Researcher: The target is the biopolymer transporter ExbD from an Acidobacteriota bacterium.

Target sequence: MRNRQQSQQSRTIVIQIVWTTNGQPPALKINQENVRWEDLETRLAEIYLKRAEKVAFVRGDADVDFQYVADVIDVAHHAGVERIGLLTEQPESGGE

Starting minibinder sequence: MNNVSEELLEEVMKEIVELLKKELGVEAEEEEPGSVKLFGKSFIERLRKGKNRLVLVIPSEISYERVKVLKEVLKLGKDRGVEVVIRPQ

Backbone model:
Amino acid sequence: MRNRQQSQQSRTIVIQIVWTTNGQPPALKINQENVRWEDLETRLAEIYLKRAEKVAFVRGDADVDFQYVADVIDVAHHAGVERIGLLTEQPESGGE
Amino acid sequence: MNNVSEELLEEVMKEIVELLKKELGVEAEEEEPGSVKLFGKSFIERLRKGKNRLVLVIPSEISYERVKVLKEVLKLGKDRGVEVVIRPQ
Repeated sequence: MRNRQQSQQSRTIVIQIVWTTNGQPPALKINQENVRWEDLETRLAEIYLKRAEKVAFVRGDADVDFQYVADVIDVAHHAGVERIGLLTEQPESGGE
Repeated sequence: MNNVSEELLEEVMKEIVELLKKELGVEAEEEEPGSVKLFGKSFIERLRKGKNRLVLVIPSEISYERVKVLKEVLKLGKDRGVEVVIRPQ
């Protein structure tokens, strides 16, 4: 029987910014769950209300304008996130 | 118009360096032609020339206060007709 003691860490919160189509804002996910831009702050606030560690990671698809990354960070800050790590997409093996 | 001259890239690069020095209190040092290292209290950023654009490489961990300044960098580039790409290292 797998015991739940191995789940000693809270799930890391990763906010993904997913390119959709030109002329449209990107889609958002929190740990693989789709979320609308209008709901992002509320959903993050609910998550972080119950967490001692106010850390999130943000990952944007390669074509996502940094302005959207900045907007997500602004929302996360208002929702109570204190530290944000930016994740890069892995380039092709060995390439920059 | 489609070409961004080397002179324009150099001018905007210097303008961005000055903006960052003013807003973040960083120091700047040219590492090599076309690449400037920017030193903050707890971070290092690099501004590099690319093809027809500038690339600002920032630390993976970022504060809300720095995001505000990065938005100013993006606006400066836009106002000058130079694309500025911001990427984590």

Modeller: All the structures and binding outcomes here are computed predictions, and none is a measurement.

Researcher: The first candidate makes two changes to the binder, Glu61→Asp and Ile86→Leu. Glu61, in a loop, forms a salt bridge with the target's Arg83, while Ile86, on a strand, rests against the target's Phe66. What happens?

Modeller: Predicted binding is much weaker, and no reliable bound arrangement emerges. A shorter acid may not reach Arg83, or leucine's different branching may fit Phe66 badly, but the effects can't be separated. The starting sequence remains the working design.

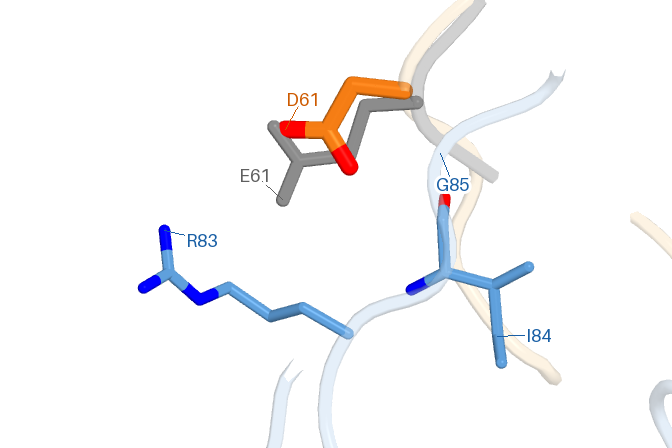
Binder Glu61→Asp, with the old side chain in gray, the new one in orange, and target Arg83, Ile84 and Gly85 in blue. Here and below, any dashes link polar atoms that lie close in one sampled model; a bond that most other predictions lack is treated as absent in the text.

Researcher: On the binder's second helix, Tyr64 lies against the target's Asp74 and His77. What does Tyr64→Phe do?

Modeller: It is predicted to boost binding and joins the working design. The ring leaves Asp74, keeps His77, and gains the target's Ile73, Val81, Glu82 and Ile84. Without a hydroxyl to satisfy, it probably settles more easily into this largely hydrophobic patch.

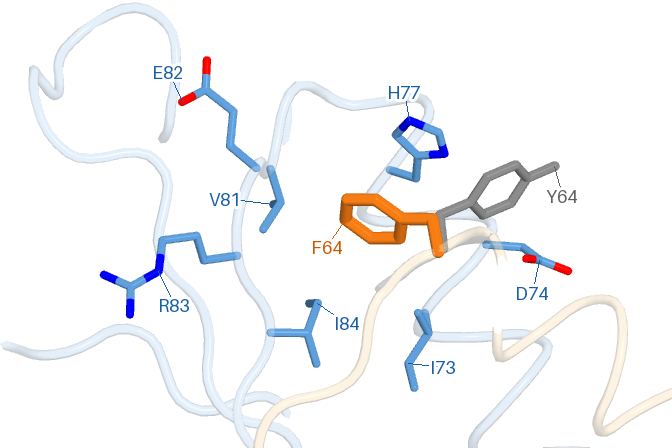
Binder Tyr64→Phe among target Ile73, Asp74, His77, Val81, Glu82 and Ile84.

Researcher: What about Ile86→Trp, where the binder meets the target's Phe66?

Modeller: That ranks far worse than the working design, and the binder can't be placed with confidence. Tryptophan is hydrophobic too, but its double ring may be too bulky for the space.

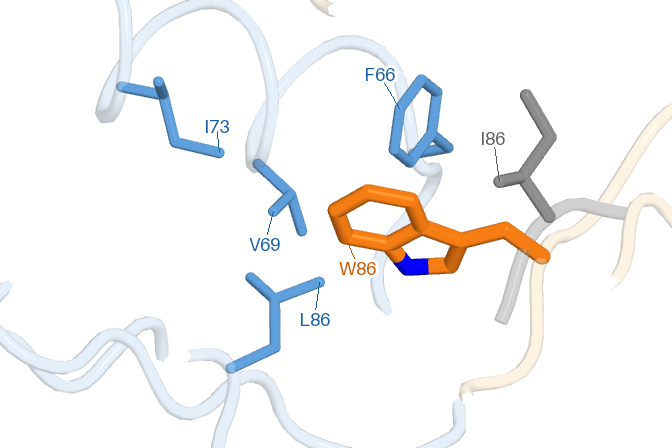
Binder Ile86→Trp beside target Phe66, Val69, Ile73 and Leu86.

Researcher: The binder's loop residue Pro59 only grazes the target's Leu86. How does Pro59→Met fare?

Modeller: It is a much poorer predicted binder, with no dependable model of the complex. So faint a contact doesn't explain that. Proline restricts the backbone, so it may hold this loop in shape for pairing with the target's strand.

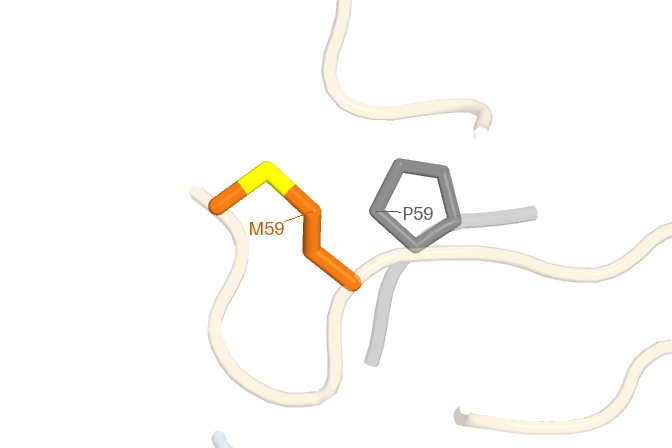
Binder Pro59→Met, with no target residue near enough to draw.

Researcher: The binder's Phe64 touches target Ile73, His77, Val81, Glu82 and Ile84. What comes of Phe64→Thr?

Modeller: Predicted binding is weaker. Threonine only brushes the target's Asp74 and His77, and is probably too short and polar to cover the patch.

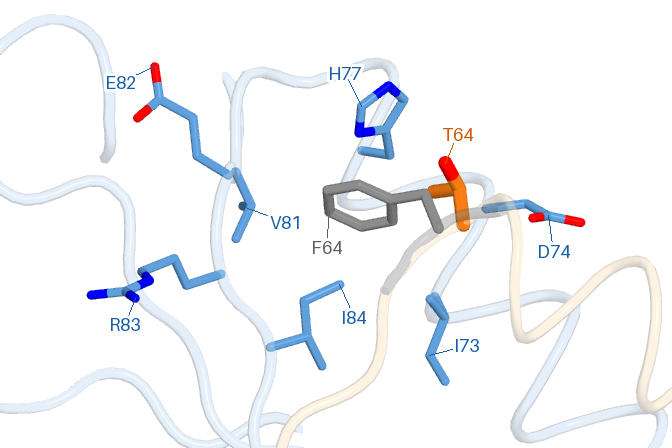
Binder Phe64→Thr near target Ile73, Asp74, His77 and Ile84.

Researcher: And Phe64→Leu, replacing the same binder ring on that patch?

Modeller: It is inferior by the score, so phenylalanine stays. Leucine keeps only the target's His77. Hydrophobicity alone seems insufficient without the reach and flat face of a ring.

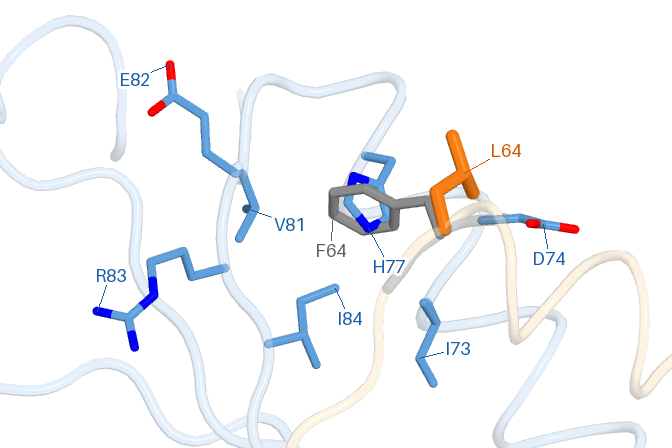
Binder Phe64→Leu near target Ile73, His77, Val81 and Ile84.

Researcher: Next, Phe64→Trp comes with Lys71→His. Phe64 covers that same patch, and Lys71, further along the binder's helix, touches the target's Ala70 and forms salt bridges with its Asp71 and Asp74.

Modeller: The pair ranks far worse and gives no trustworthy placement. Tryptophan may crowd the patch, and histidine, short and mostly neutral, may fail to pair with the aspartates. Either or both could be responsible.

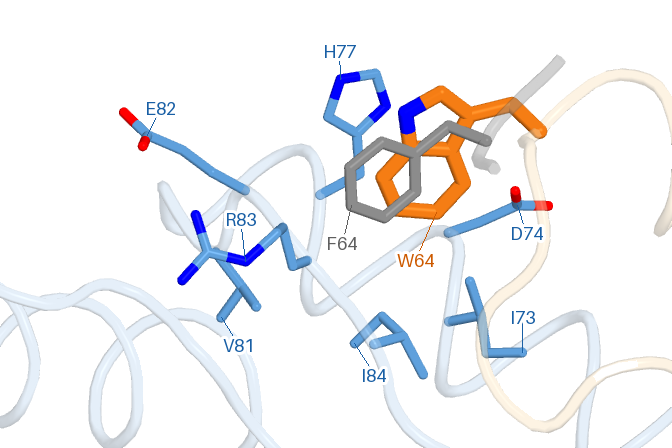
Binder Phe64→Trp with target Ile73, His77, Val81 and Ile84.

Researcher: What if only the binder's lysine facing those aspartates changes, with Lys71→Thr?

Modeller: That is predicted to diminish binding sharply, leaving the bound arrangement uncertain. Threonine has neither lysine's length nor its charge, which suggests that reaching the target's acidic pair matters.

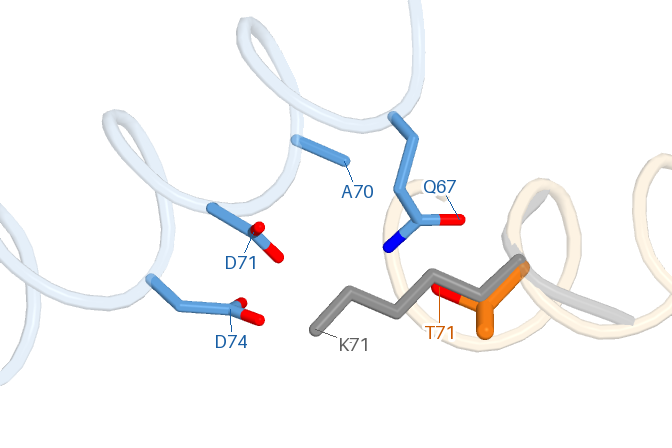
Binder Lys71→Thr, laid onto the earlier design's pose, with target Gln67, Ala70, Asp71 and Asp74.

Researcher: Back at the binder's contact with target Phe66, how does Ile86→Lys do?

Modeller: Predicted binding is far weaker, and no convincing complex appears. Burying a charge at a hydrophobic contact is costly, which is the likely trouble.

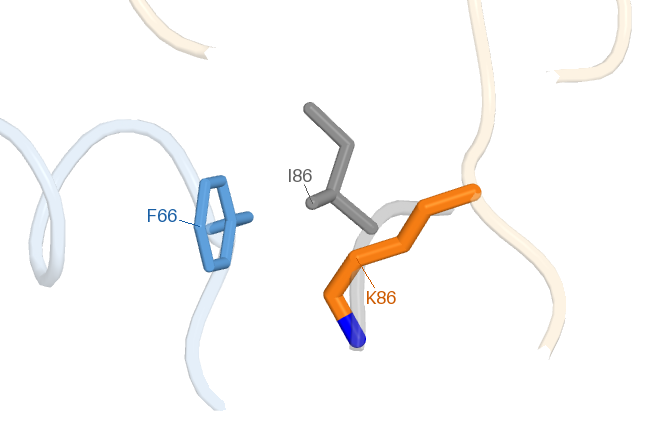
Binder Ile86→Lys next to target Phe66.

Researcher: Another candidate combines Glu61→Met, at the salt bridge to target Arg83, with Ile86→Ser, at the contact with target Phe66. How does it compare?

Modeller: It is greatly inferior by the score, and its position on the target is unresolved. Methionine can't form a salt bridge and serine offers little nonpolar surface, so both are plausible causes.

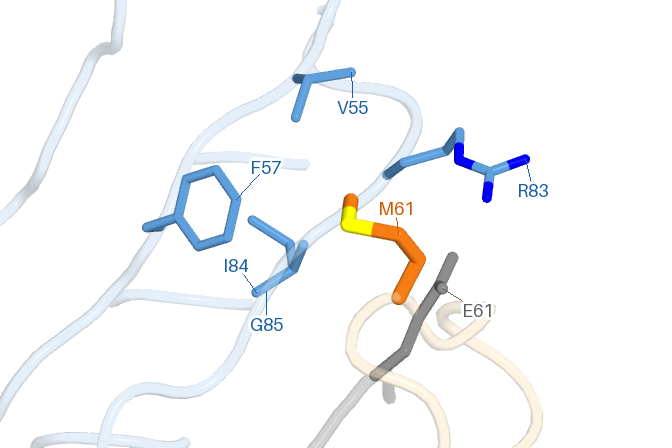
Binder Glu61→Met with target Val55, Phe57, Arg83, Ile84 and Gly85.

Researcher: What about Phe64→Tyr with Ile86→Glu? The old binder residues touch the patch around target His77 and the ring of target Phe66, respectively.

Modeller: This ranks far worse, with no reliable binding geometry. The starting design has a defined interface and differs from this candidate only at binder position 86, so that loss points to the glutamate. Its charge probably suits Phe66 poorly.

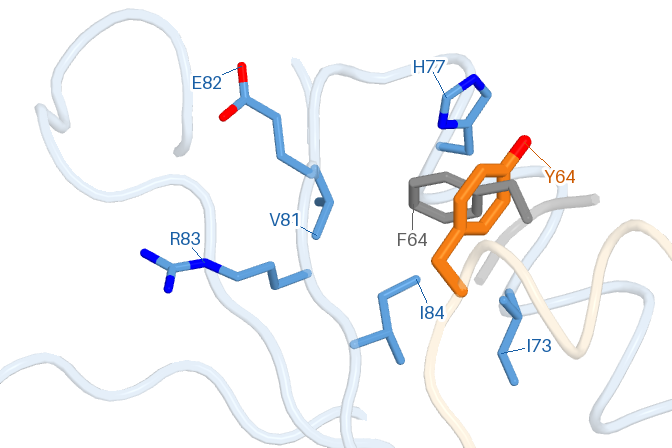
Binder Phe64→Tyr with target Ile73, His77, Val81 and Ile84.

Researcher: Now Phe64→Tyr, on the same patch, comes with Arg53→Leu. Arg53 is on a binder strand and has no lasting contact with the target.

Modeller: That is a much poorer predicted binder. Tyr64 falls back on the target's Asp74 and His77, while Leu53 makes no consistent contact. The lost ring packing probably contributes. Replacing Arg53 might also disturb the binder's own fold, though the contacts can't show that.

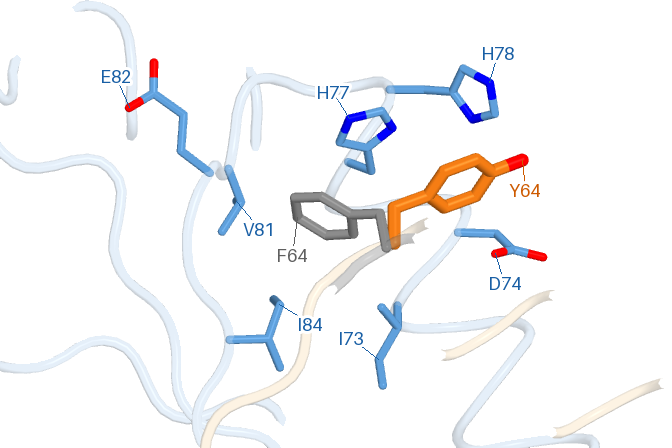
Binder Phe64→Tyr with target Ile73, Asp74, His77 and His78.

Researcher: How do Gly50→Lys and Lys71→Arg fare together? The binder's Gly50, on a strand, has no regular target partner, and its Lys71 meets target Ala70, Asp71 and Asp74.

Modeller: Predicted binding is much stronger, and both changes enter the working design. Arg71 keeps lysine's packing and salt bridges and adds a hydrogen bond to the backbone of target Ala70. The binder's Pro88 also gains the target's Thr88. Arginine's broad charged tip, rich in hydrogen bond donors, is a plausible reason. Lys50 has no steady partner, but neither change appears alone, so the credit can't be assigned.

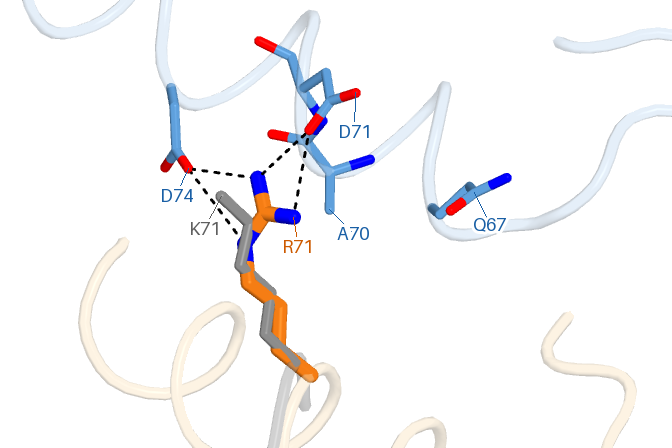
Binder Lys71→Arg facing target Gln67, Ala70, Asp71 and Asp74.

Researcher: From there, take Glu61→Lys with Phe64→Tyr. The binder's Glu61 pairs with target Arg83, and its Phe64 now touches target Ile73, His77, Glu82 and Ile84.

Modeller: The combination ranks far worse. Lys61 loses the salt bridge and just skims target Ile84, and binder Ile62 loses target Ile73. This time tyrosine keeps the ring's contacts and adds target Val81, including a hydrogen bond to its backbone. That makes the charge reversal near Arg83 the likelier cause, though it isn't isolated.

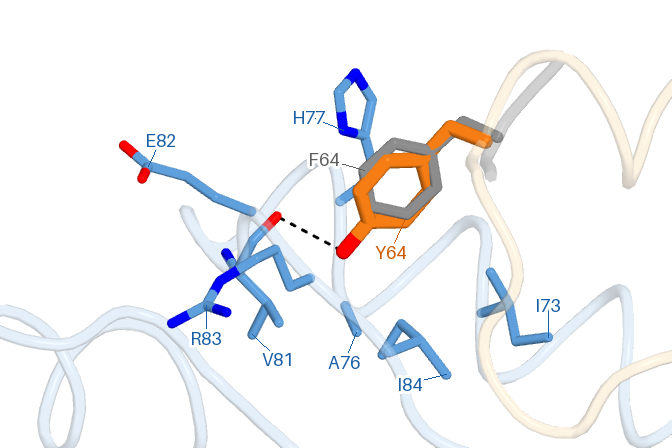
Binder Phe64→Tyr among target Ile73, His77, Val81, Glu82 and Ile84.

Researcher: What does Arg71→Val do, given that this binder arginine engages the target's Ala70 and both aspartates?

Modeller: It is predicted to diminish binding greatly. Valine touches only target Gln67, so the salt bridges and hydrogen bond are gone. Binder Ile62 also loses target Ile73, and binder Leu74 loses Gln67. As with threonine, a short neutral side chain seems unable to serve this acidic site.

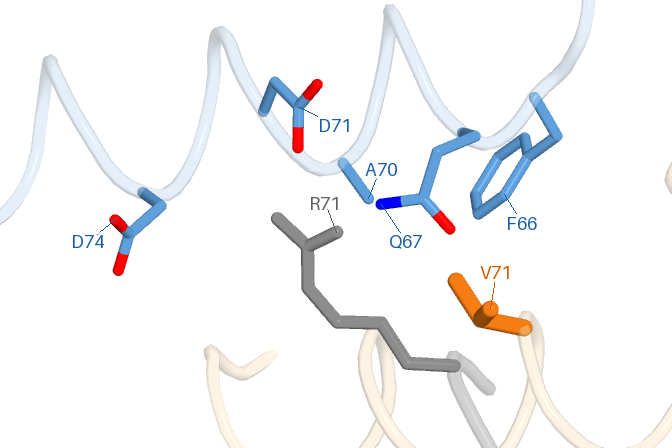
Binder Arg71→Val with target Gln67, Ala70, Asp71 and Asp74.

Researcher: In the binder's loop, Ser60 makes a backbone-to-backbone hydrogen bond with target Leu86. What about Ser60→Thr?

Modeller: Predicted binding is essentially unchanged, and the working design keeps serine. The hydrogen bond survives, presumably because it doesn't involve the side chain. Binder Leu74 loses target Gln67 at no evident cost.

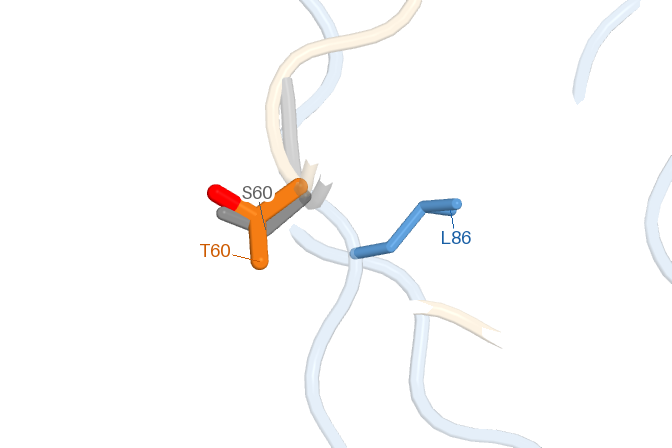
Binder Ser60→Thr beside target Leu86.

Researcher: Pro88, on the binder's fifth strand, sits against the target's Leu86 and Thr88. How does Pro88→Glu compare?

Modeller: By the score, it is far inferior. Glutamate keeps Leu86 but loses Thr88, and binder Ile62 and Leu74 part from target Ile73 and Gln67, respectively. A flexible, charged residue may sit less well against leucine than proline's rigid, nonpolar ring does.

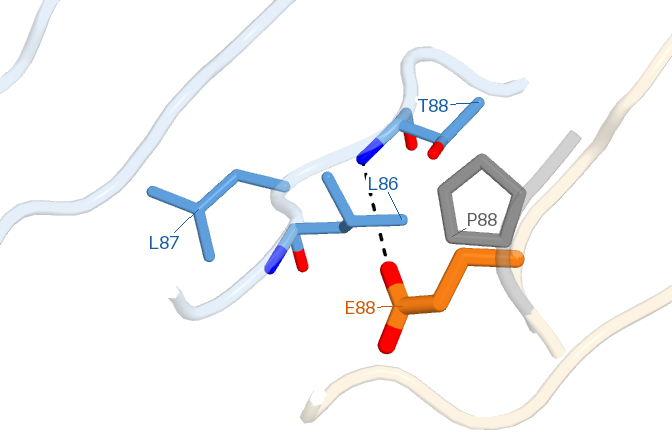
Binder Pro88→Glu alongside target Leu86, Leu87 and Thr88.

Researcher: And Leu74→Val, where the binder's second helix touches target Phe66 and Gln67?

Modeller: It ranks about level, so leucine stays. Valine holds on to Phe66 but not Gln67, and binder Ile62 loses target Ile73. Those lost contacts appear dispensable here, and a smaller hydrophobic residue seems enough against Phe66.

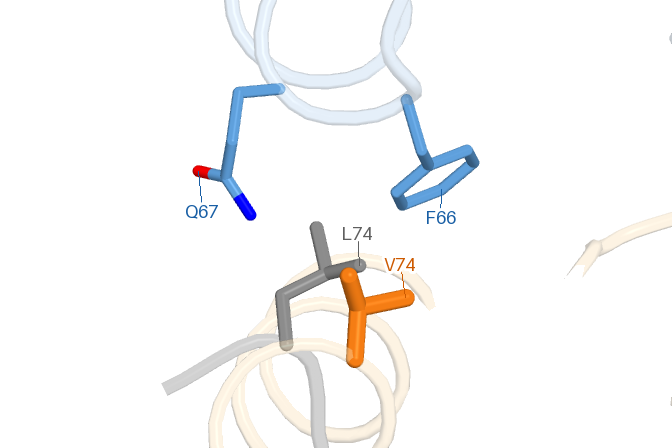
Binder Leu74→Val next to target Phe66 and Gln67.

Researcher: What happens with Ser60→Leu and Phe64→Ser? The binder's serine bonds to the backbone of target Leu86, and its ring covers target Ile73, His77, Glu82 and Ile84.

Modeller: Predicted binding is much weaker. Leu60 keeps the backbone bond, while Ser64 retains only His77. Losing the ring is the likelier cause, in line with threonine and leucine at position 64, although a cost from Leu60 can't be excluded.

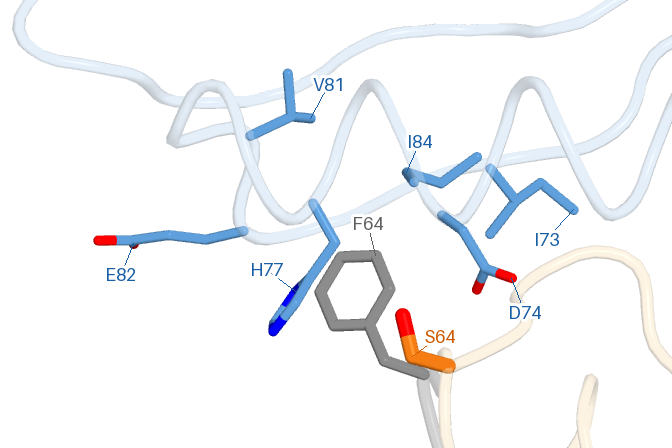
Binder Phe64→Ser with target Ile73, His77, Glu82 and Ile84.

Researcher: Which design is best overall?

Modeller: The one carrying Gly50→Lys, Tyr64→Phe and Lys71→Arg. It is a far better predicted binder than the start, and its interface is modelled with confidence.

Final sequence: MNNVSEELLEEVMKEIVELLKKELGVEAEEEEPGSVKLFGKSFIERLRKKKNRLVLVIPSEISFERVKVLREVLKLGKDRGVEVVIRPQ

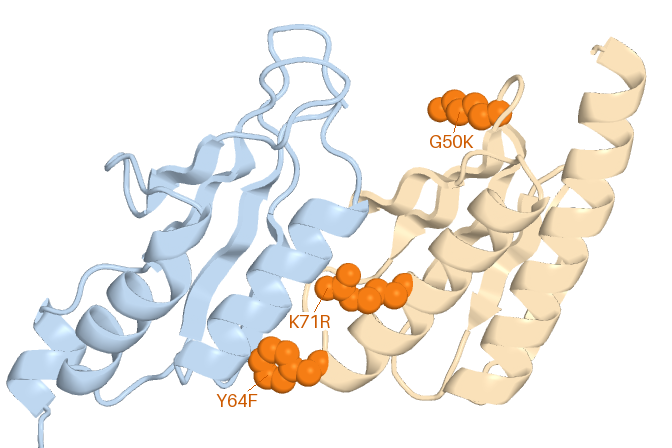
The whole final complex, with the target in pale blue, the binder in pale orange, and side chains that differ from the start as orange spheres.

Researcher: So what does this target want from a binder?

Modeller: The predictions favor two anchors on the binder's second helix. One is phenylalanine at 64, against the target's Ile73, His77 and Ile84. Smaller residues rank worse there, as does tyrosine in the direct comparison. The other is a long, positive side chain at 71, reaching the target's Asp71 and Asp74. The best design uses arginine, together with Lys50, and short neutral replacements at 71 fare very poorly.

They also favor hydrophobic cover for the target's Phe66, from binder Ile58, Leu70, Leu74 and Ile86, while binder Val67 meets target Ala70 and Ile73. Binder position 74 tolerates valine, but every candidate replacing Ile86 ranks far worse, with the clearest evidence against bulk and charge.

Along the target's strand, binder Ser60 and Ile62 make backbone hydrogen bonds to target Leu86 and Ile84, and threonine serves about equally at 60. The predictions favor keeping the binder's Pro59 and Pro88, and probably its Glu61 opposite target Arg83, although that glutamate never changes alone.